# Reading a minibinder's interface with EIIABC-Fru

The binder covers a surface of helices and loops on EIIABC-Fru, a protein from Eubacteriales, where hydrophobic side chains lie among charged and polar ones.

Target sequence: MQPIIKKENILFDVEAKDKDDMIKQMVESFDKQGYLSDKEQFYKDVLAREEVFSTHIGYGIGIPHGKSSGAIDTGLCVAKPKNPVVWADDDTVDFIIMIAVSNAGKGELHLQILSKLSRLMMHEDFRNKLKNGTKEEVYETLIENLEVE

Starting binder, 79 residues in three helices: DSEIEEEIARLFRRAQREAEESDDDEFKRAVRSFREDVEEFMDDDSDDPDDEEEKRALLRIMAQLAVDFILFVQERRQQ

Computed backbone of the complex, before any changes:
């Protein structure tokens, strides 16, 4: 129903006080674009996942995610914060991709999306396109690599 | 880090045994997919032995995959 990503869910120059605030703003973006049926539940599920093991994967990249009964559709939200945000201990991120995964689909779907994104992020040219690109370029890069259709 | 690698290996062996004894096709697919991901990431982790940032990122990514796989297995056991 919903696309994997909308341009409206690509946020530049986000002013966030801390990790929780960044996540909250990204959850709000998902909700405004119709990906969530229960914003509070999705927010809780993302935070619960972060508590198990922080989603900082290196290179200043965070991939907060949640498989949640509060998500109607599976999708991505991208944020580039105005200032680096502490994600774990002393590690900061300057690029965040949040993944929402609906409970209605296949149970392993979030594993597949996480694996594919993580694999792409190991390539310097891919990271550069995302971090240095305009909103349109970020959108096109993600569509080309995630929605094969 | 060797501690993370040992935990991943232990979880993988446990999951393989459970999959061999299970009739749950979705679970079997998830275990197979996780094994393939681990094997593929292990093949890529030696491009440059002096690139410590890449090594650290590979370990963090494998840890993410392992954590989410564990949560997936636990969720299914509660059903």
């Amino acid at each position: 129903m919903q696309p994997i990503i909308k341009k409206e869910n690509i946020l530049f120059d986000v002013e966030a006080k801390d990790k929780d605030d960044m996540i909250k703003q990204m959850v709000e973006s998902f909700d405004k674009q119709g990906y969530l049926s229960d914003k509070e539940q999705f927010y809780k599920d993302v935070l619960a996942r972060e508590e198990v093991f922080s989603t900082h994967i290196g290179y200043g990249i965070g991939i907060p995610h949640g498989k949640s009964s509060g998500a109607i559709d599976t999708g991505l939200c991208v944020a580039k914060p105005k200032n680096p945000v502490v994600w774990a201990d002393d590690d900061t991120v300057d690029f965040i991709i949040m993944i929402a995964v609906s409970n209605a689909g296949k149970g392993e779907l979030h594993l597949q999306i996480l694996s594919k994104l993580s694999r792409l992020m190991m390539h310097e040219d891919f990271r550069n396109k995302l971090k240095n690109g305009t909103k349109e370029e970020v959108y096109e890069t993600l569509i080309e690599n995630l929605e094969v259709e | 880090d060797s501690e993370i690698e040992e935990e991943i290996a232990r979880l993988f062996r446990r999951a393989q045994r459970e999959a061999e004894e299970s009739d749950d096709d979705e679970f079997k697919r998830a275990v197979r997919s996780f094994r393939e991901d681990v094997e593929e990431f292990m093949d890529d982790d030696s491009d440059d032995p002096d690139d410590e940032e890449e090594k650290r990122a590979l370990l963090r990514i494998m840890a993410q995959l392992a954590v989410d796989f564990i949560l997936f297995v636990q969720e299914r056991r509660q059903q």

All structures and effects on binding described here come from prediction, not from laboratory tests. Each variant is built on the best design so far, the baseline, and compared with it. Changes are always in the binder.

## E53R

Next to the baseline, the E53R variant is predicted to bind equally well. In helix 3, glutamate packs on target Y59, whereas arginine only grazes it. Neither that contact nor the charge seems decisive, and the baseline stays.

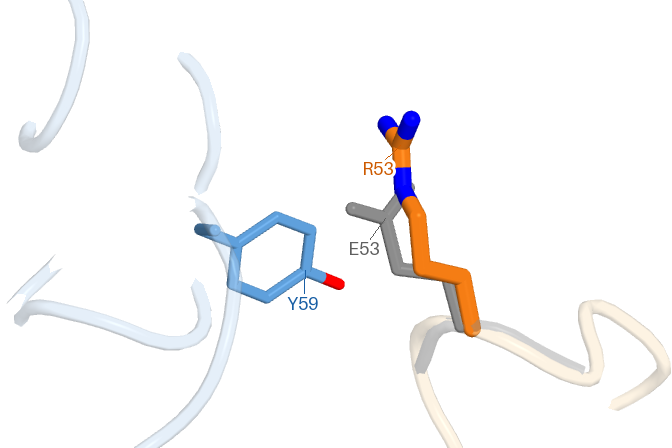
E53R beside target Y59, with the old side chain gray, the new one orange and target residues blue. Dashes in these pictures mark polar contacts in a single prediction; the text counts only contacts that most of the models share.

## A57M

The predicted interaction with the target benefits from A57M. In helix 3, alanine already touches target Y59 and M122, but the longer, flexible methionine also reaches target I57 and M121, probably filling out a hydrophobic patch. Binder F41 gains contact with target M122 as binder E54 loses it. A57M joins the baseline.

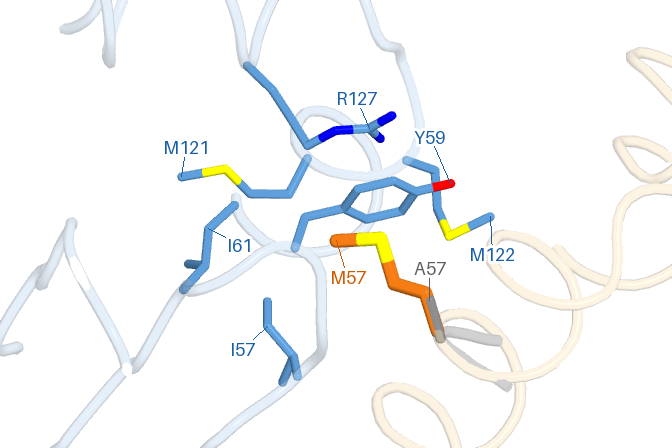
A57M with target I57, Y59, M121, M122 and R127.

## D37Y

With D37Y, modelled binding holds steady. This helix 2 aspartate hydrogen-bonds to target S115 and forms a salt bridge with target R119, while tyrosine merely brushes S115. Those bonds appear dispensable here, and the baseline is unchanged.

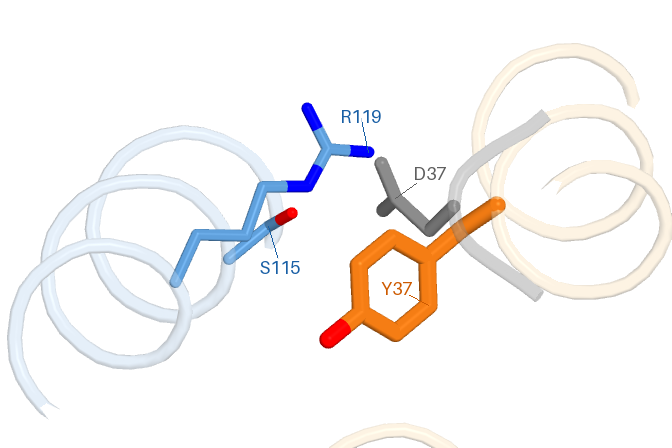
D37Y with target S115 and R119.

## I61L

The I61L variant is expected to bind about as well as the baseline. Both isomers pack from helix 3 against target I57, S118 and M122. Nearby, binder E54 and M57 gain contacts with target R127, while binder R60 loses a hydrogen bond to target H56. The change is not kept.

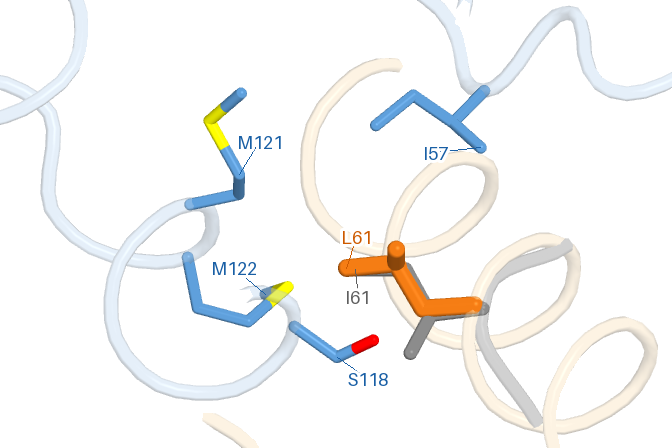
I61L with target I57, S118, M121 and M122.

## E26F + E40P + D44N + Q64R

The predicted interaction suffers badly under these changes, and the model cannot place the binder with confidence. Previously, binder E40 pairs with target R119, and binder Q64 hydrogen-bonds to target R49 and the S54 backbone. Proline may disrupt helix 2, and arginine may repel R49, but neither cause is isolated.

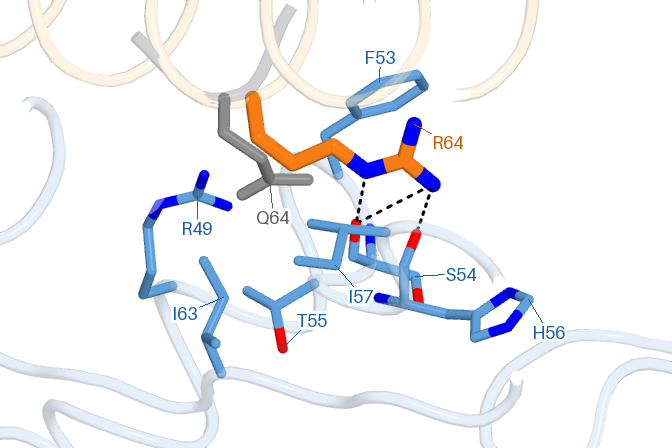
Q64R with target R49, F53, S54 and T55.

## D44N + D47E + R60A + D68R

With this combination, modelled binding drops. Binder positions 44 and 47 give up only faint contacts, and R60A removes a hydrogen bond to target H56. D68R trades a salt bridge with target R49 and a hydrogen bond to target H65 for a hydrogen bond to target H110. Reversing the charge beside R49 is a plausible, unproven culprit.

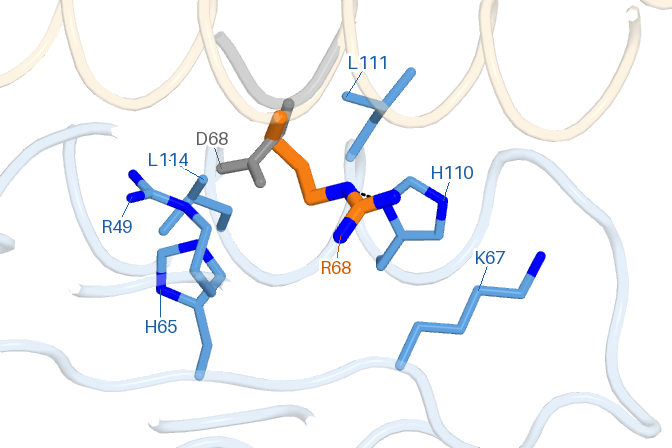
D68R with target R49, H65, H110 and L114.

## L11R + Q16E + D45A + A63G

Compared with the baseline, this variant is predicted to bind better. Binder positions 11, 16 and 45 have no stable target contact before or after, and A63G weakens packing on target F53. Elsewhere, binder E26 gains a salt bridge with target K106, and binder R76 packs on that lysine. The changed residues' own contacts do not explain the gain, and all four changes enter the baseline together.

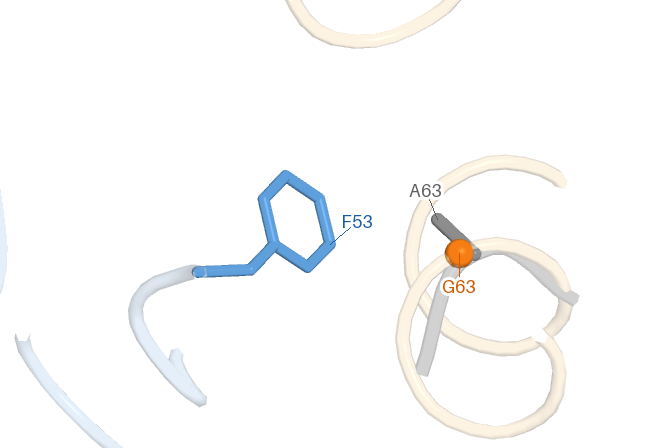
A63G beside target F53.

## E26P + E40G + F72M + R76H

The computed interaction suffers with this set. Binder positions 26 and 40 lose their salt bridges to target K106 and R119, and binder H76 no longer reaches K106. Methionine at binder position 72 keeps contact with target L111 but not G107. Proline and glycine may also destabilize helix 2, so the blame cannot be assigned.

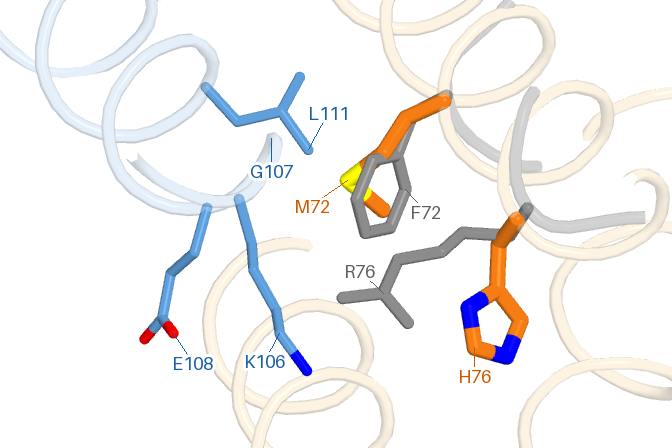
F72M + R76H with target K106, G107, E108 and L111.

## L65Y

With L65Y, binding falls in the model. Leucine in helix 3 packs on target L114 and S115, while tyrosine exchanges L114 for target L111. The binder also loses both contacts with target K106, suggesting that the bulkier ring shifts how it sits.

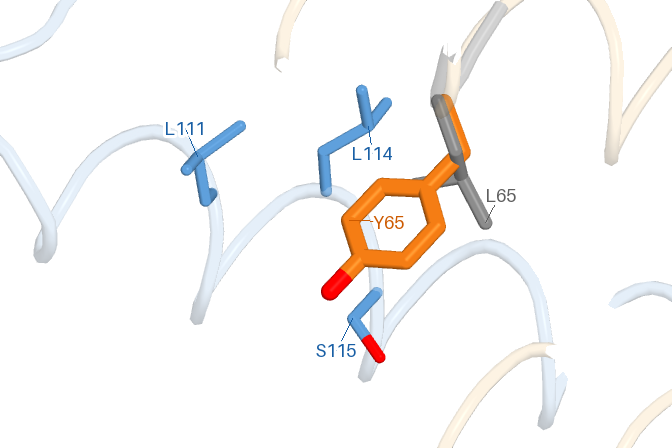
L65Y with target L111, L114 and S115.

## Q64T

The Q64T variant is predicted to match the baseline. Threonine gives up glutamine's contacts with target F53, S54 and T55, but hydrogen-bonds to target R49 through backbone and packs on target L114. The new contacts may offset the old, and the baseline keeps Q64.

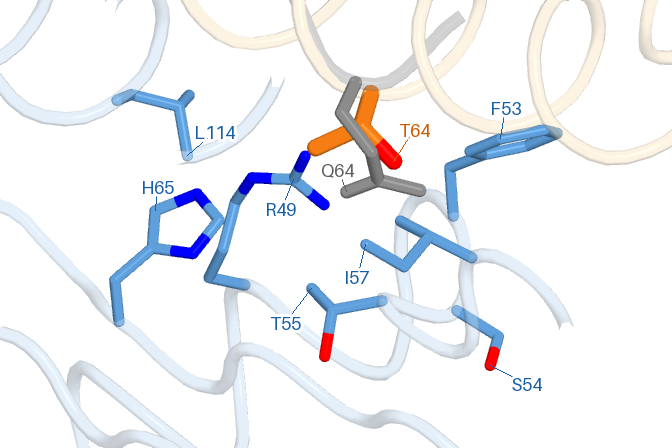
Q64T with target R49, F53, S54, T55 and L114.

## A30Y + M57L + E75H + R76L

The modelled interaction weakens with these changes. Binder Y30 gains packing on target L111, but binder L57 misses target M121 and R127, which methionine reaches. Near the end of helix 3, H75 hardly meets target K67, and L76 leaves target K106. Any of these losses could contribute.

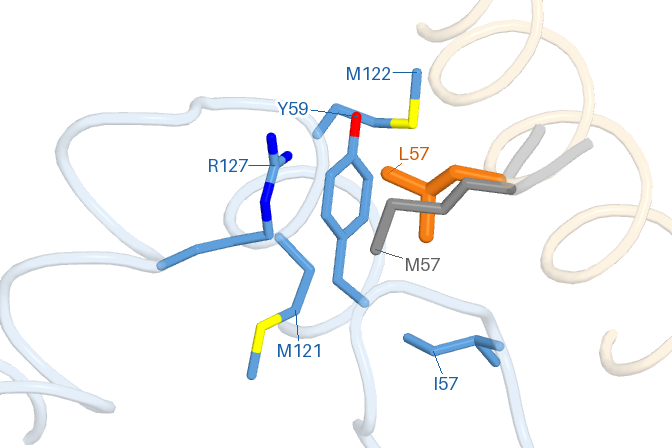
M57L with target I57, Y59, M121, M122 and R127.

## Q64N

With Q64N, predicted binding holds steady. Asparagine is one carbon shorter and loses target T55, yet keeps the packing on target F53 and the hydrogen bonds to target R49 and the S54 backbone. The shorter amide apparently does the same job, and the baseline stands.

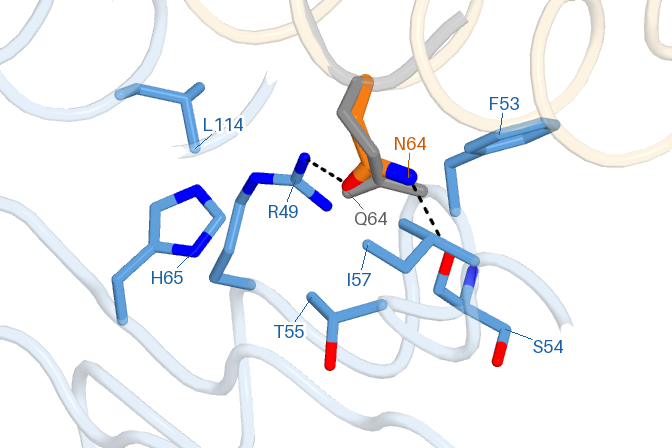
Q64N with target R49, F53, S54 and T55.

## D37G

Next to the baseline, D37G is expected to bind worse. The hydrogen bond to target S115 disappears, and binder F72 comes off target L111. Since tyrosine loses the same bond without penalty on an earlier baseline, glycine's poor helix-forming tendency may matter more than the bond.

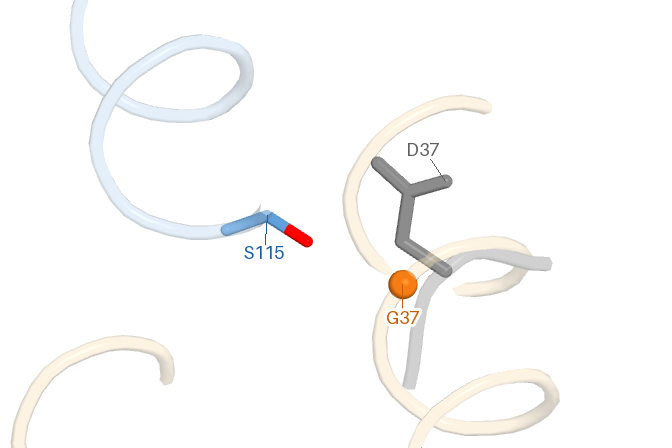
D37G beside target S115.

## F72D

The predicted interaction suffers with F72D. The helix 3 phenylalanine lies on target G107 and L111, whereas aspartate loses L111 and only skims G107 and target K67. Neighboring binder E75 and R76 lose their contacts too. A small charged group probably cannot replace a broad ring on this nonpolar surface.

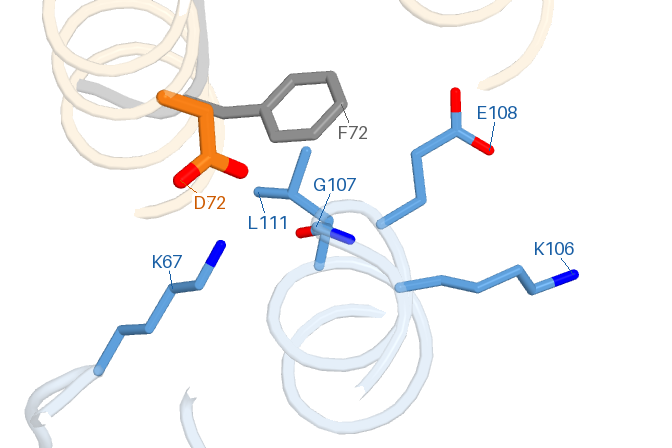
F72D with target K67, G107 and L111.

## F41Y

With F41Y, computed binding drops. Phenylalanine in helix 2 packs on target R119 and M122. Tyrosine hydrogen-bonds to the backbone of target S115 and R119 but leaves M122, and binder contacts with target K67 and K106 vanish. Satisfying the added hydroxyl may pull the binder out of position, so new hydrogen bonds need not help.

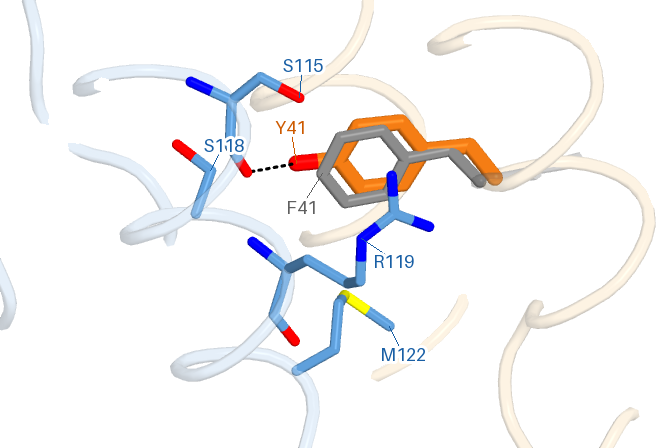
F41Y with target S115, S118, R119 and M122.

## E26Q

The E26Q variant is predicted to bind as well as the baseline, which stays. Neutralizing this helix 2 residue removes both a salt bridge with target K106 and a like-charge encounter with target E108, and the effects may cancel. Losing that bridge alone is therefore a weak explanation for earlier setbacks.

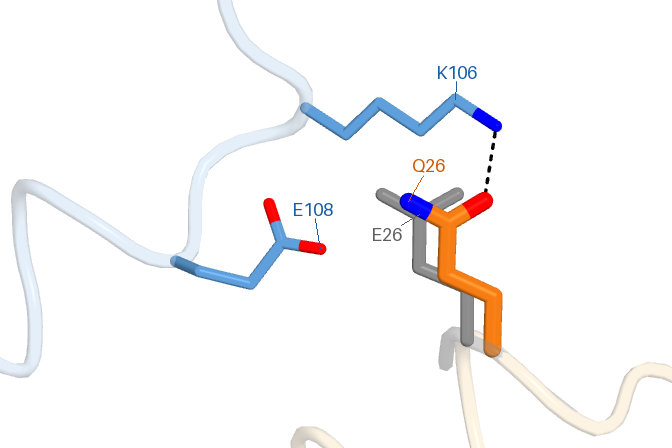
E26Q with target K106 and E108.

## I61L

On the present baseline, the modelled interaction benefits from I61L. Leucine again touches the same target residues as isoleucine, I57, S118 and M122, while binder D44 gains packing on M122. The contacts say little about why the result differs from before, though the four intervening changes may let leucine fit better. I61L joins the baseline.

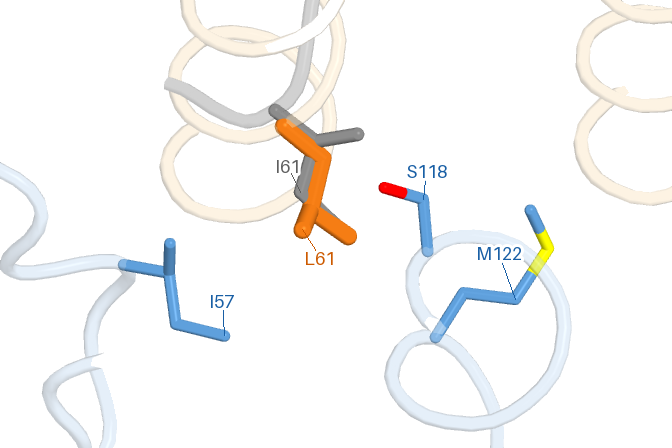
I61L with target I57, S118 and M122.

## D37Y

With D37Y on this baseline, predicted binding drops sharply. Aspartate now simply packs on target S115, and tyrosine adds target Q112. However, binder I8, E26 and D44 lose contact with target F53, K106 and M122, respectively. A ring tolerated earlier may now displace the binder, so a change's effect depends on its background.

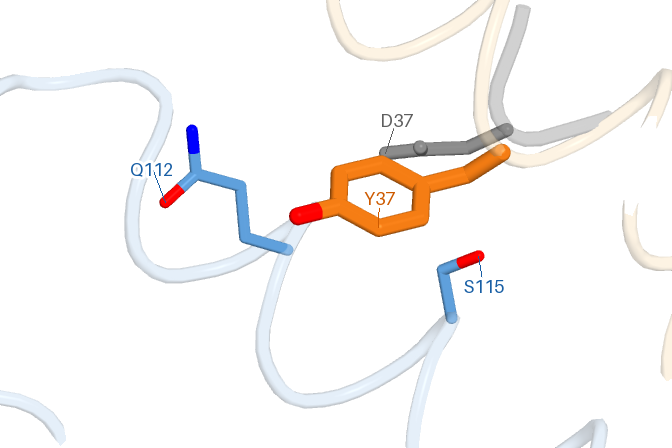
D37Y with target Q112 and S115.

## What this target wants from a binder

The best design carries L11R + Q16E + D45A + A57M + I61L + A63G. It is predicted to bind far better than the start, with a confidently modelled interface.

Final binder: DSEIEEEIARRFRRAEREAEESDDDEFKRAVRSFREDVEEFMDDASDDPDDEEEKRMLLRLMGQLAVDFILFVQERRQQ

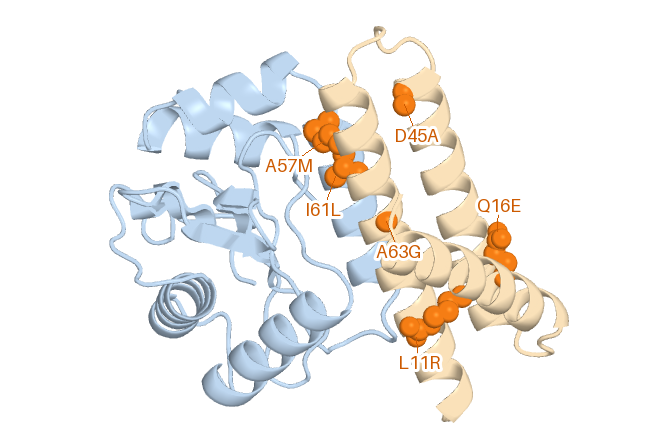
The final complex, with the target pale blue, the binder pale orange and side chains that differ from the start as orange spheres.

The predictions favor a hydrophobic center built mainly from helix 3. Binder position 57 suits a long methionine spanning target I57, Y59 and M121. In the final background, position 61 prefers leucine against target I57, S118 and M122. Binder L65 covers target L114, while binder F41 and F72 supply nonpolar rings for target M122 and L111.

Around this center, the favored design keeps acidic binder residues facing basic target ones: D68 with R49, E40 and D44 with R119, and E75 with K67. None of these pairs is tested alone. Binder position 64 accepts glutamine, asparagine or threonine, all able to hydrogen-bond with target R49, and positions 26 and 53 tolerate the charge changes tried singly.

The predictions argue against tyrosine at binder positions 41 and 65, aspartate at 72, and glycine or, in the final background, tyrosine at 37. More tentatively, because they appear only in combinations, they disfavor proline in helix 2 and arginine facing target R49.